Scientist: A histidine sits in a loop just past a helix of our target, a bacterial DUF7660 domain-containing protein. What does a nanobody need to bind there?

The target is: MNSNIHQIEVNTREDFAKFLEMLKNNLEHHPQDWENTTLPDFLDALSRYTEDVQQYYVNTNQHIDADIPNWSVFADIFKGAMLYE

The starting nanobody is: EVQLLESGGGLVQPGGSLRLSCAASGFTFGDYVMSWVRQAPGKGPEWVSGIGRGDDTTYYARSVKGRFTISRDNSKNTLYLQMNSLRAEDTAVYYCARPDIRKVTYRAPHYFDYRGQGTLVTVSS

A model of the two together, with the target as the first chain:
Amino acid sequence: MNSNIHQIEVNTREDFAKFLEMLKNNLEHHPQDWENTTLPDFLDALSRYTEDVQQYYVNTNQHIDADIPNWSVFADIFKGAMLYE
Amino acid sequence: EVQLLESGGGLVQPGGSLRLSCAASGFTFGDYVMSWVRQAPGKGPEWVSGIGRGDDTTYYARSVKGRFTISRDNSKNTLYLQMNSLRAEDTAVYYCARPDIRKVTYRAPHYFDYRGQGTLVTVSS
């Protein structure tokens, strides 16, 4: 169950809704894996990672323009906010 | 031994232009993503721009988009940064940097194996 959060493809609105449910379950069962476990901390990390996700794509040689919003970019920002700090 | 050597910095007035160069050696330059990173006095490093391996795909921080242009010449093992419409806030030491794609993570999106000693750009009236 928990291992799917990093392998799910997030291409549609429905995928994103499922991803968010999986993210919530991950926080509930594995809170020690999260840097940002309170709502204020997580929102702050989302804001910072929204700025920095372009670096992630460039530095992993992904040809993704983060200024073109889509469901997969949003999911990546959430994954970043889970860990960022 | 991997070496990155930046040059082209200097003193320039606001609105001016500079072109930075980075000479790379000790690795197969065309196989790597390359970036420019800058560090203003008293601040942490700031990613400026990156360029994909082997071609023209380029990306920029919002603070420099439209003003700076990254490019590379793989036959000369050289990375470039053309800086136009310079502002006081662009004052920093500029480094070229090579990320290790396998060590870049969501936790550390800006991880770099190597960077040079940098070239100082001062924008002052």

Colleague: Every structure and binding outcome here is computed, not measured. Numbering runs sequentially along each chain, without an antibody scheme. Each step edits the parent, the best binder so far.

Scientist: First is G52L+R107F, in binding loops CDR2 and CDR3. The start has no reliable pose to read contacts from. Is affinity enhanced?

Colleague: Yes, predicted affinity is greatly enhanced, and this becomes the parent. Leu52 nestles against target Val58, Asn61 and that histidine, His63, while Phe107 meets target Leu83. Burying nonpolar surface probably helps, though this step cannot divide the credit.

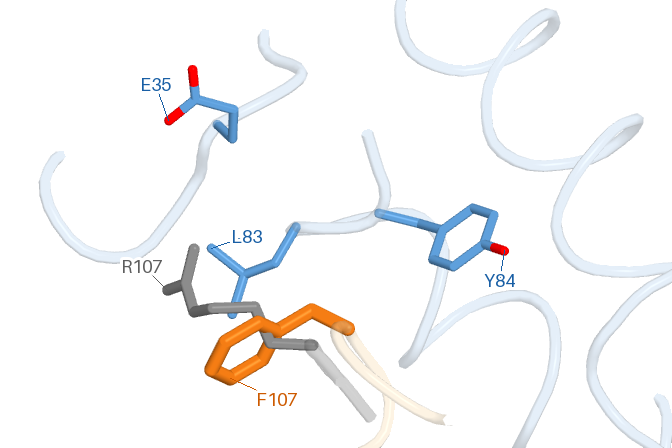
R107F beside target Glu35, Leu83 and Tyr84, with the old side chain gray, the new one orange and target residues blue. Here and below, any dashes link polar atoms that lie close in one sampled model; the description keeps to bonds found in a majority of the models.

Scientist: In T57E+I101L+Y106F, Thr57 lay against target His63, Ile101 grazed target Asn59, and Tyr106 sat among target Tyr49, Tyr56, Asp76, Lys79 and Gly80. Is binding gained?

Colleague: No, the prediction is neutral, so the parent stays. Glu57 adds a hydrogen bond to target His63. Phe106 keeps the packing but loses hydrogen bonds to target Asp76 and Lys79, suggesting the hydroxyl is dispensable.

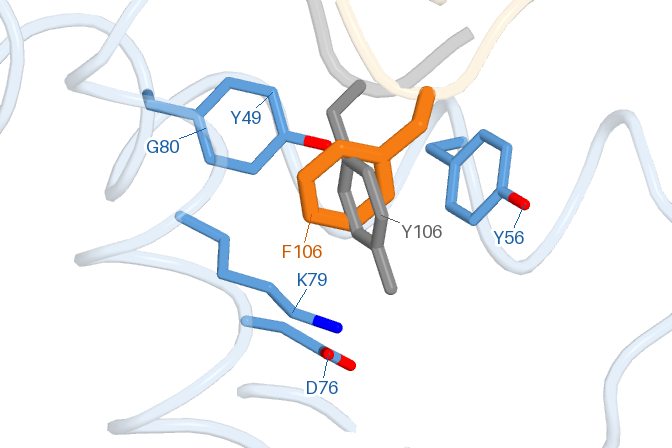
Y106F among target Tyr49, Tyr56, Asp76, Lys79 and Gly80.

Scientist: D55L+F107L replaces an aspartate hydrogen-bonded to target His63 and the ring on target Leu83. Does it hold more tightly?

Colleague: Seemingly not; its modelled grip loosens. Both leucines keep those partners, but Leu55 cannot hydrogen-bond. That may be the cost, although binder Thr57 trades its packing on target His63 for such a bond.

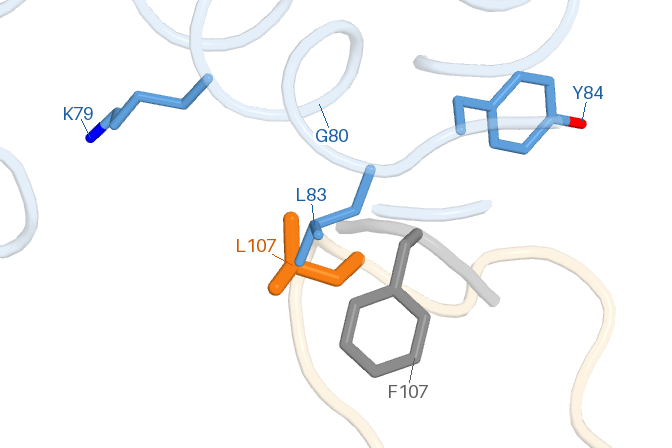
F107L near target Lys79, Gly80, Leu83 and Tyr84.

Scientist: D55N+P99L+F107Q changes the same pair plus Pro99, which rests on target Asn59. Does it outperform the parent?

Colleague: No, it is predicted to underperform badly, with no dependable pose. Losing proline's rigidity might unsettle CDR3, but any of the edits could contribute.

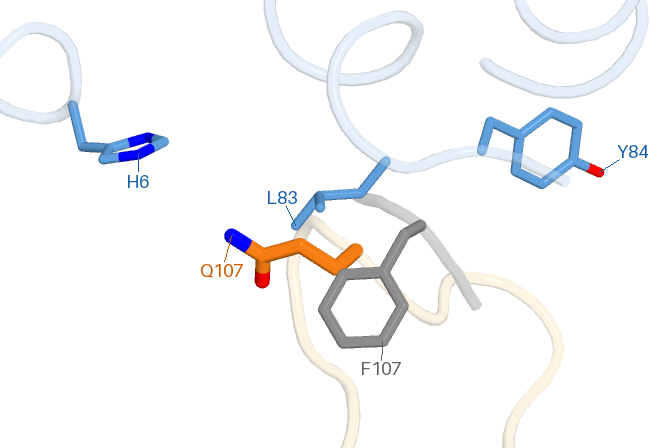
F107Q with target His6, Leu83 and Tyr84.

Scientist: Take V104G+Y111S+F112Y. Val104 touched target Tyr56, Asn59 and Thr60, Tyr111 had no lasting partner, and Phe112 skimmed target Gln55 and Asn59. Upgrade or downgrade?

Colleague: Neither; a computed sideways move. Gly104 loses its contacts, Ser111 makes none, and binder Tyr106 gives up its backbone bond to target Tyr49. A new hydrogen bond from Tyr112 to target Gln55 may compensate.

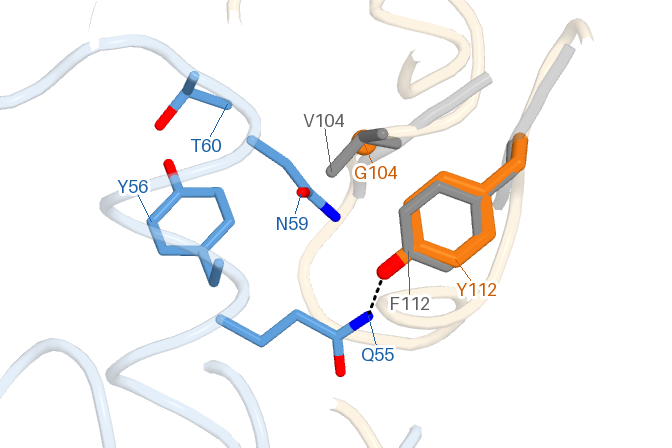
V104G and F112Y with target Gln55, Tyr56, Asn59 and Thr60.

Scientist: Y106M+F112L removes the ring lying on target Tyr56 and Gly80 and the one brushing target Gln55. Weaker or stronger?

Colleague: Neither, as modelled. Leu112 loses touch, while Met106 keeps most of the packing and the backbone bond to target Tyr49. Nonpolar bulk apparently suffices there, even without a ring.

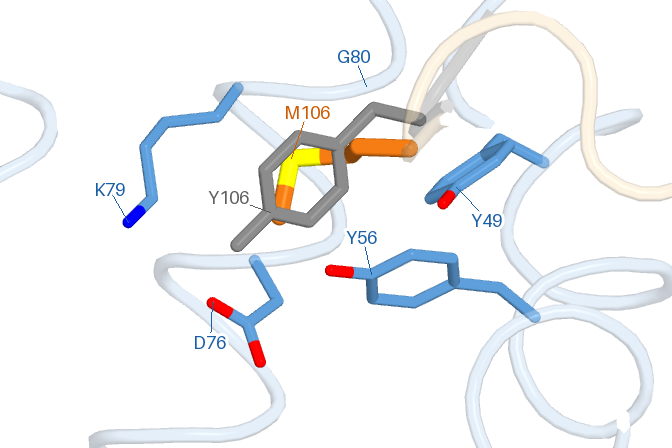
Y106M amid target Tyr49, Tyr56, Asp76, Lys79 and Gly80.

Scientist: For L52V+Y59T+V104A, Leu52 covered target Val58, Asn61 and His63, and Val104 met target Tyr56. Binder Tyr59 lay along target Gln54, Val58, Ile64 and Asp65, hydrogen-bonding to Ile64's backbone. Is affinity enhanced?

Colleague: No, predicted affinity is sharply diminished, and no convincing pose remains. Even glycine is tolerated at binder position 104, so shortening 52 and 59 is the likelier cause.

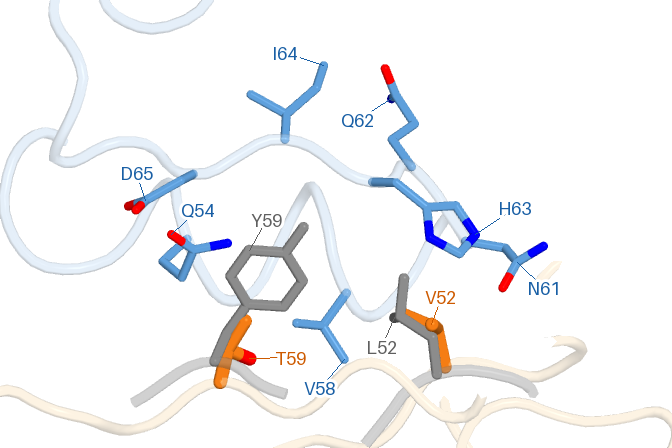
Y59T and L52V with target Gln54, Val58, Asn61, His63 and Ile64.

Scientist: T57N+Y59I+F107M alters residues touching target His63, Ile64 and Leu83, respectively. Does it gain binding?

Colleague: No, it loses much of its predicted binding. Asn57 and Met107 keep their partners, but Ile59 no longer reaches target Ile64 or Asp65, and binder Asp55 leaves target His63. Tyrosine's length and hydroxyl are plausibly missed, despite a new salt bridge from binder Arg62 to target Asp67.

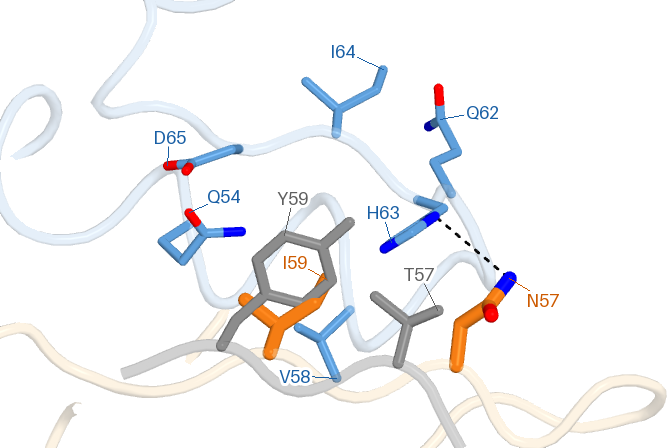
Y59I and T57N with target Gln54, Val58, His63, Ile64 and Asp65.

Scientist: I101V+F107R trims the residue grazing target Asn59 and restores arginine where phenylalanine met target Leu83. Is the hold tighter?

Colleague: Seemingly not; the computed grip stays similar. Arg107 still lies on target Leu83, bonds to its backbone and forms salt bridges with target Glu35 and Glu85. Since arginine serves about equally, G52L probably drives the first step's gain.

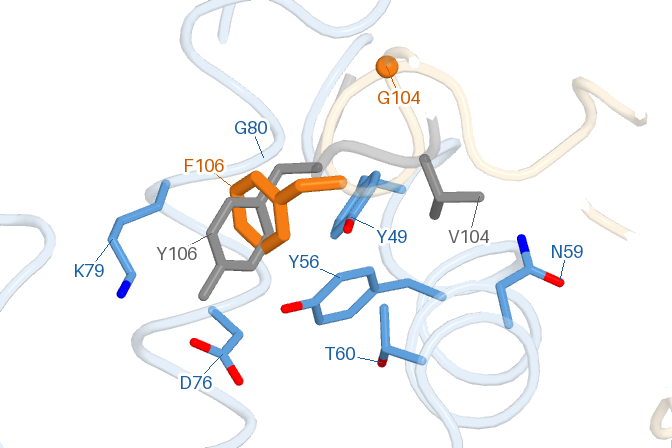
Y106F and V104G with target Tyr49, Tyr56, Asn59, Thr60 and Lys79.

Scientist: One step precedes I101V+F107R, on the same parent: V104G+Y106F, removing the side chain on target Tyr56, Asn59 and Thr60 and the hydroxyl bonded to target Asp76 and Lys79. Does it outperform the parent?

Colleague: No, they are predicted to perform alike. Gly104 makes no lasting contact, and Phe106 keeps its packing and backbone bond, so neither valine nor hydroxyl seems essential. That fits I101V+F107R, where binder Tyr106 also loses its bond to target Lys79. Neither variant is kept.

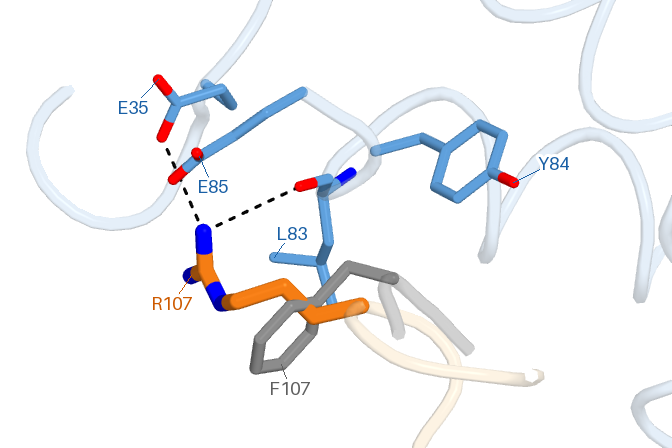
F107R with target Glu35, Leu83, Tyr84 and Glu85.

Scientist: Next is V33T+L52G+T105I. Val33, in CDR1, shared target Val58 and Asn61 with binder Leu52, while Thr105 only brushed target Tyr56. Upgrade or downgrade?

Colleague: A large predicted downgrade, without a trustworthy pose. Glycine removes the leucine's bulk and threonine adds polarity nearby, which probably dismantles the nonpolar cover over target Val58.

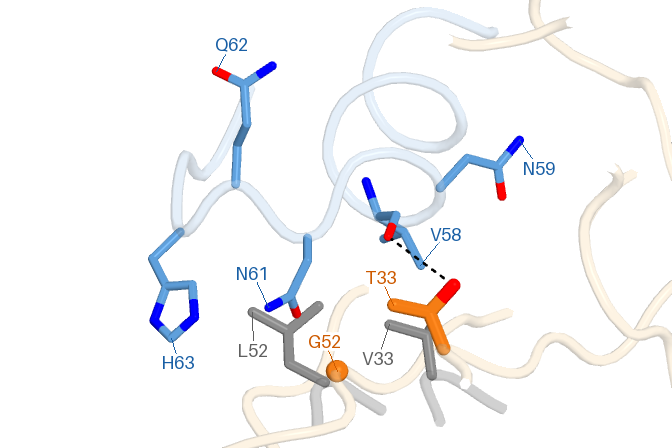
V33T and L52G with target Val58, Asn59, Asn61 and His63.

Scientist: D55L+P99T replaces the aspartate bonded to target His63 and the proline against target Asn59. Weaker or stronger?

Colleague: Far weaker in the prediction, with no settled placement. The earlier D55L variant keeps its pose, whereas both variants lacking Pro99 lose theirs, hinting that proline shapes the loop.

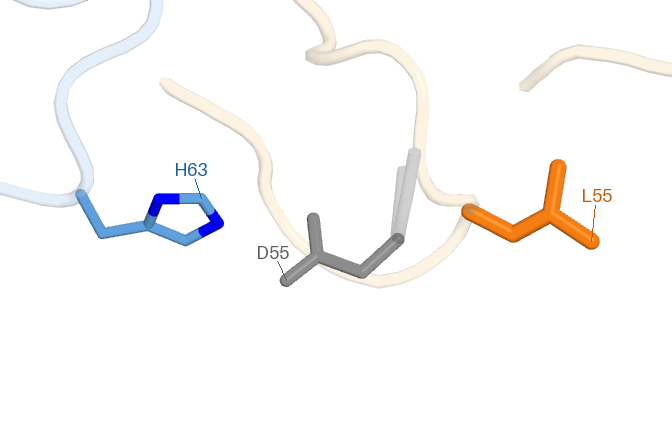
D55L, laid onto the parent's pose, beside target His63.

Scientist: L52V+T57N changes two residues that lean on target His63. Is affinity enhanced?

Colleague: No, modelled affinity is diminished. Val52 keeps the same partners, but Asn57 scarcely reaches the histidine and binder Asp55 stops packing against it. The shorter valine may fill this corner less snugly, though its effect is not isolated.

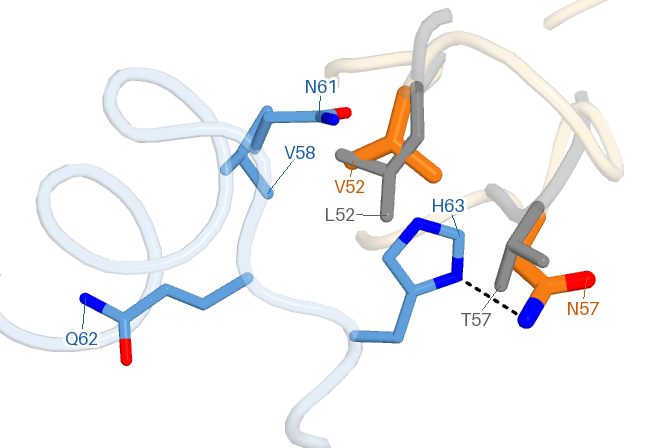
L52V and T57N with target Val58, Asn61, Gln62 and His63.

Scientist: In A108R+H110N+F112Y, Ala108 had no regular partner, while His110 and Phe112 skimmed target Gln55 and Asn59. Is this a gain-of-binding variant?

Colleague: Yes, it gains predicted binding and becomes the parent. Tyr112 hydrogen-bonds to both target amides and packs against Asn59. Arg108 stays free, Asn110 grazes target Gln55 and Tyr84, and binder Pro109 now meets target Tyr49. Engaging target Asn59 may matter, since the earlier, neutral F112Y variant bonds only to Gln55, but the edits share the credit.

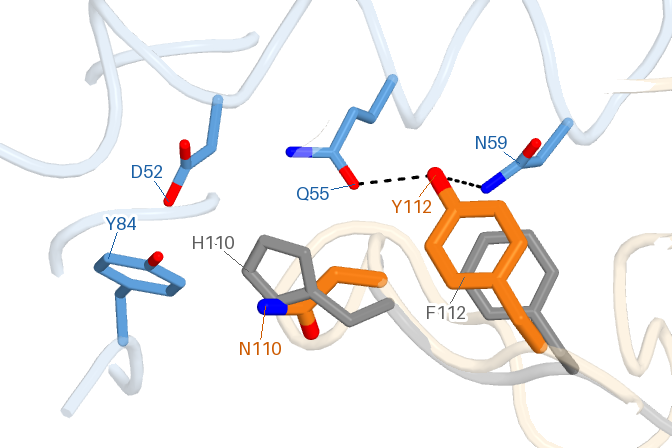
F112Y and H110N with target Asp52, Gln55, Asn59 and Tyr84.

Scientist: With V33L+R53N, Val33 touched target Val58 and Asn61, and Arg53 held that asparagine through packing and a backbone hydrogen bond. Does it hold on more tightly?

Colleague: Seemingly not; the predicted grip loosens greatly. Leu33 additionally reaches target Asn59, while Asn53 bonds to target Asn61 without packing. Crowding by leucine or loss of arginine's long chain could be responsible.

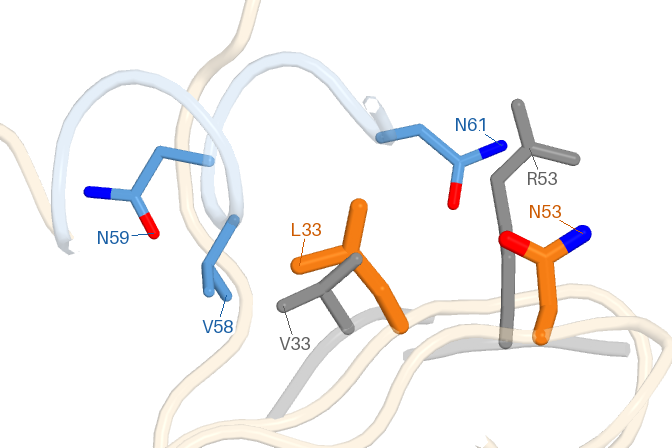
V33L and R53N with target Val58, Asn59 and Asn61.

Scientist: Y59E+Y112R swaps the tyrosine along target Val58 and Ile64 and the one bonded to target Gln55 and Asn59. Does it outperform the parent?

Colleague: No, it underperforms severely in the prediction, and the pose becomes uncertain. Flexible, charged side chains presumably substitute poorly for rings on these largely uncharged patches.

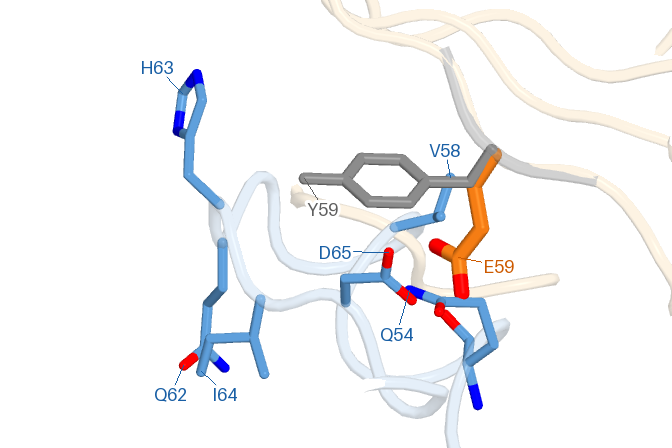
Y59E, laid onto the parent's pose, with target Gln54, Val58, Ile64 and Asp65.

Scientist: In K103R+Y111S, Lys103 had no persistent contact and Tyr111 just brushed target Asn59. Upgrade or downgrade?

Colleague: A computed upgrade, and the new parent. Arg103 remains unengaged and Ser111 still only brushes that asparagine. Binder Asn110 gains a hydrogen bond to target Tyr84, but the edited residues' own contacts do not explain the result.

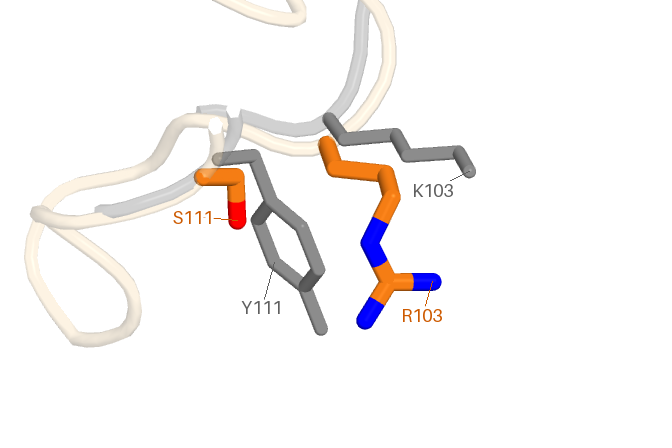
Y111S and K103R, with no target residue close enough to draw.

Scientist: F107R+Y112F replaces the ring on target Leu83 and removes the hydroxyl bonded to target Gln55 and Asn59. Weaker or stronger?

Colleague: Weaker, as predicted. Arg107 forms a salt bridge with target Glu35, but Phe112 loses both hydrogen bonds, and binder Pro109 and Asn110 also shed contacts. Because F107R is tolerated in an earlier parent, the missing hydroxyl is the likelier cause.

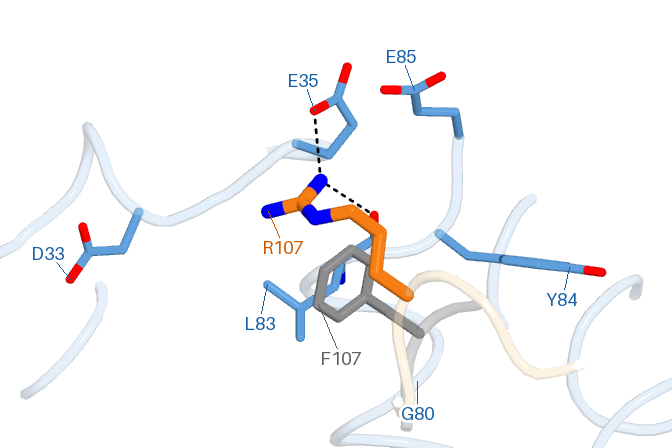
F107R with target Glu35, Gly80, Leu83, Tyr84 and Glu85.

Scientist: Which design comes out best overall?

Colleague: The one carrying G52L+K103R+R107F+A108R+H110N+Y111S+F112Y, predicted to bind far better than the start, with a confident interface: EVQLLESGGGLVQPGGSLRLSCAASGFTFGDYVMSWVRQAPGKGPEWVSGILRGDDTTYYARSVKGRFTISRDNSKNTLYLQMNSLRAEDTAVYYCARPDIRRVTYFRPNSYDYRGQGTLVTVSS

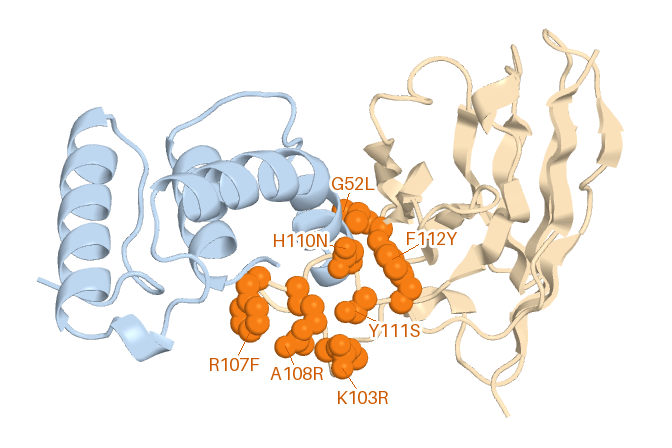
The final complex, target pale blue and binder pale orange, with side chains that differ from the start as orange spheres.

Scientist: What does this target want from a binder, then?

Colleague: The predictions favor a close nonpolar fit around target Val58 and the following loop: leucine at binder position 52, compact valine at 33 and tyrosine at 59, flanked by Arg53 on target Asn61 and Asp55 bonding to target His63. In CDR3 they favor proline at 99, a large aromatic or methionine at 106, and tyrosine at 112 to bond with target Gln55 and Asn59. Binder position 107 accepts phenylalanine or arginine against target Leu83, and 104 can be small.

Because the edits come in groups, these preferences are inferences. They argue against shrinking binder Leu52, exchanging Tyr59 for something short or charged, replacing Val33, Arg53 or Pro99, or stripping the hydrogen-bonding groups from Asp55 and Tyr112.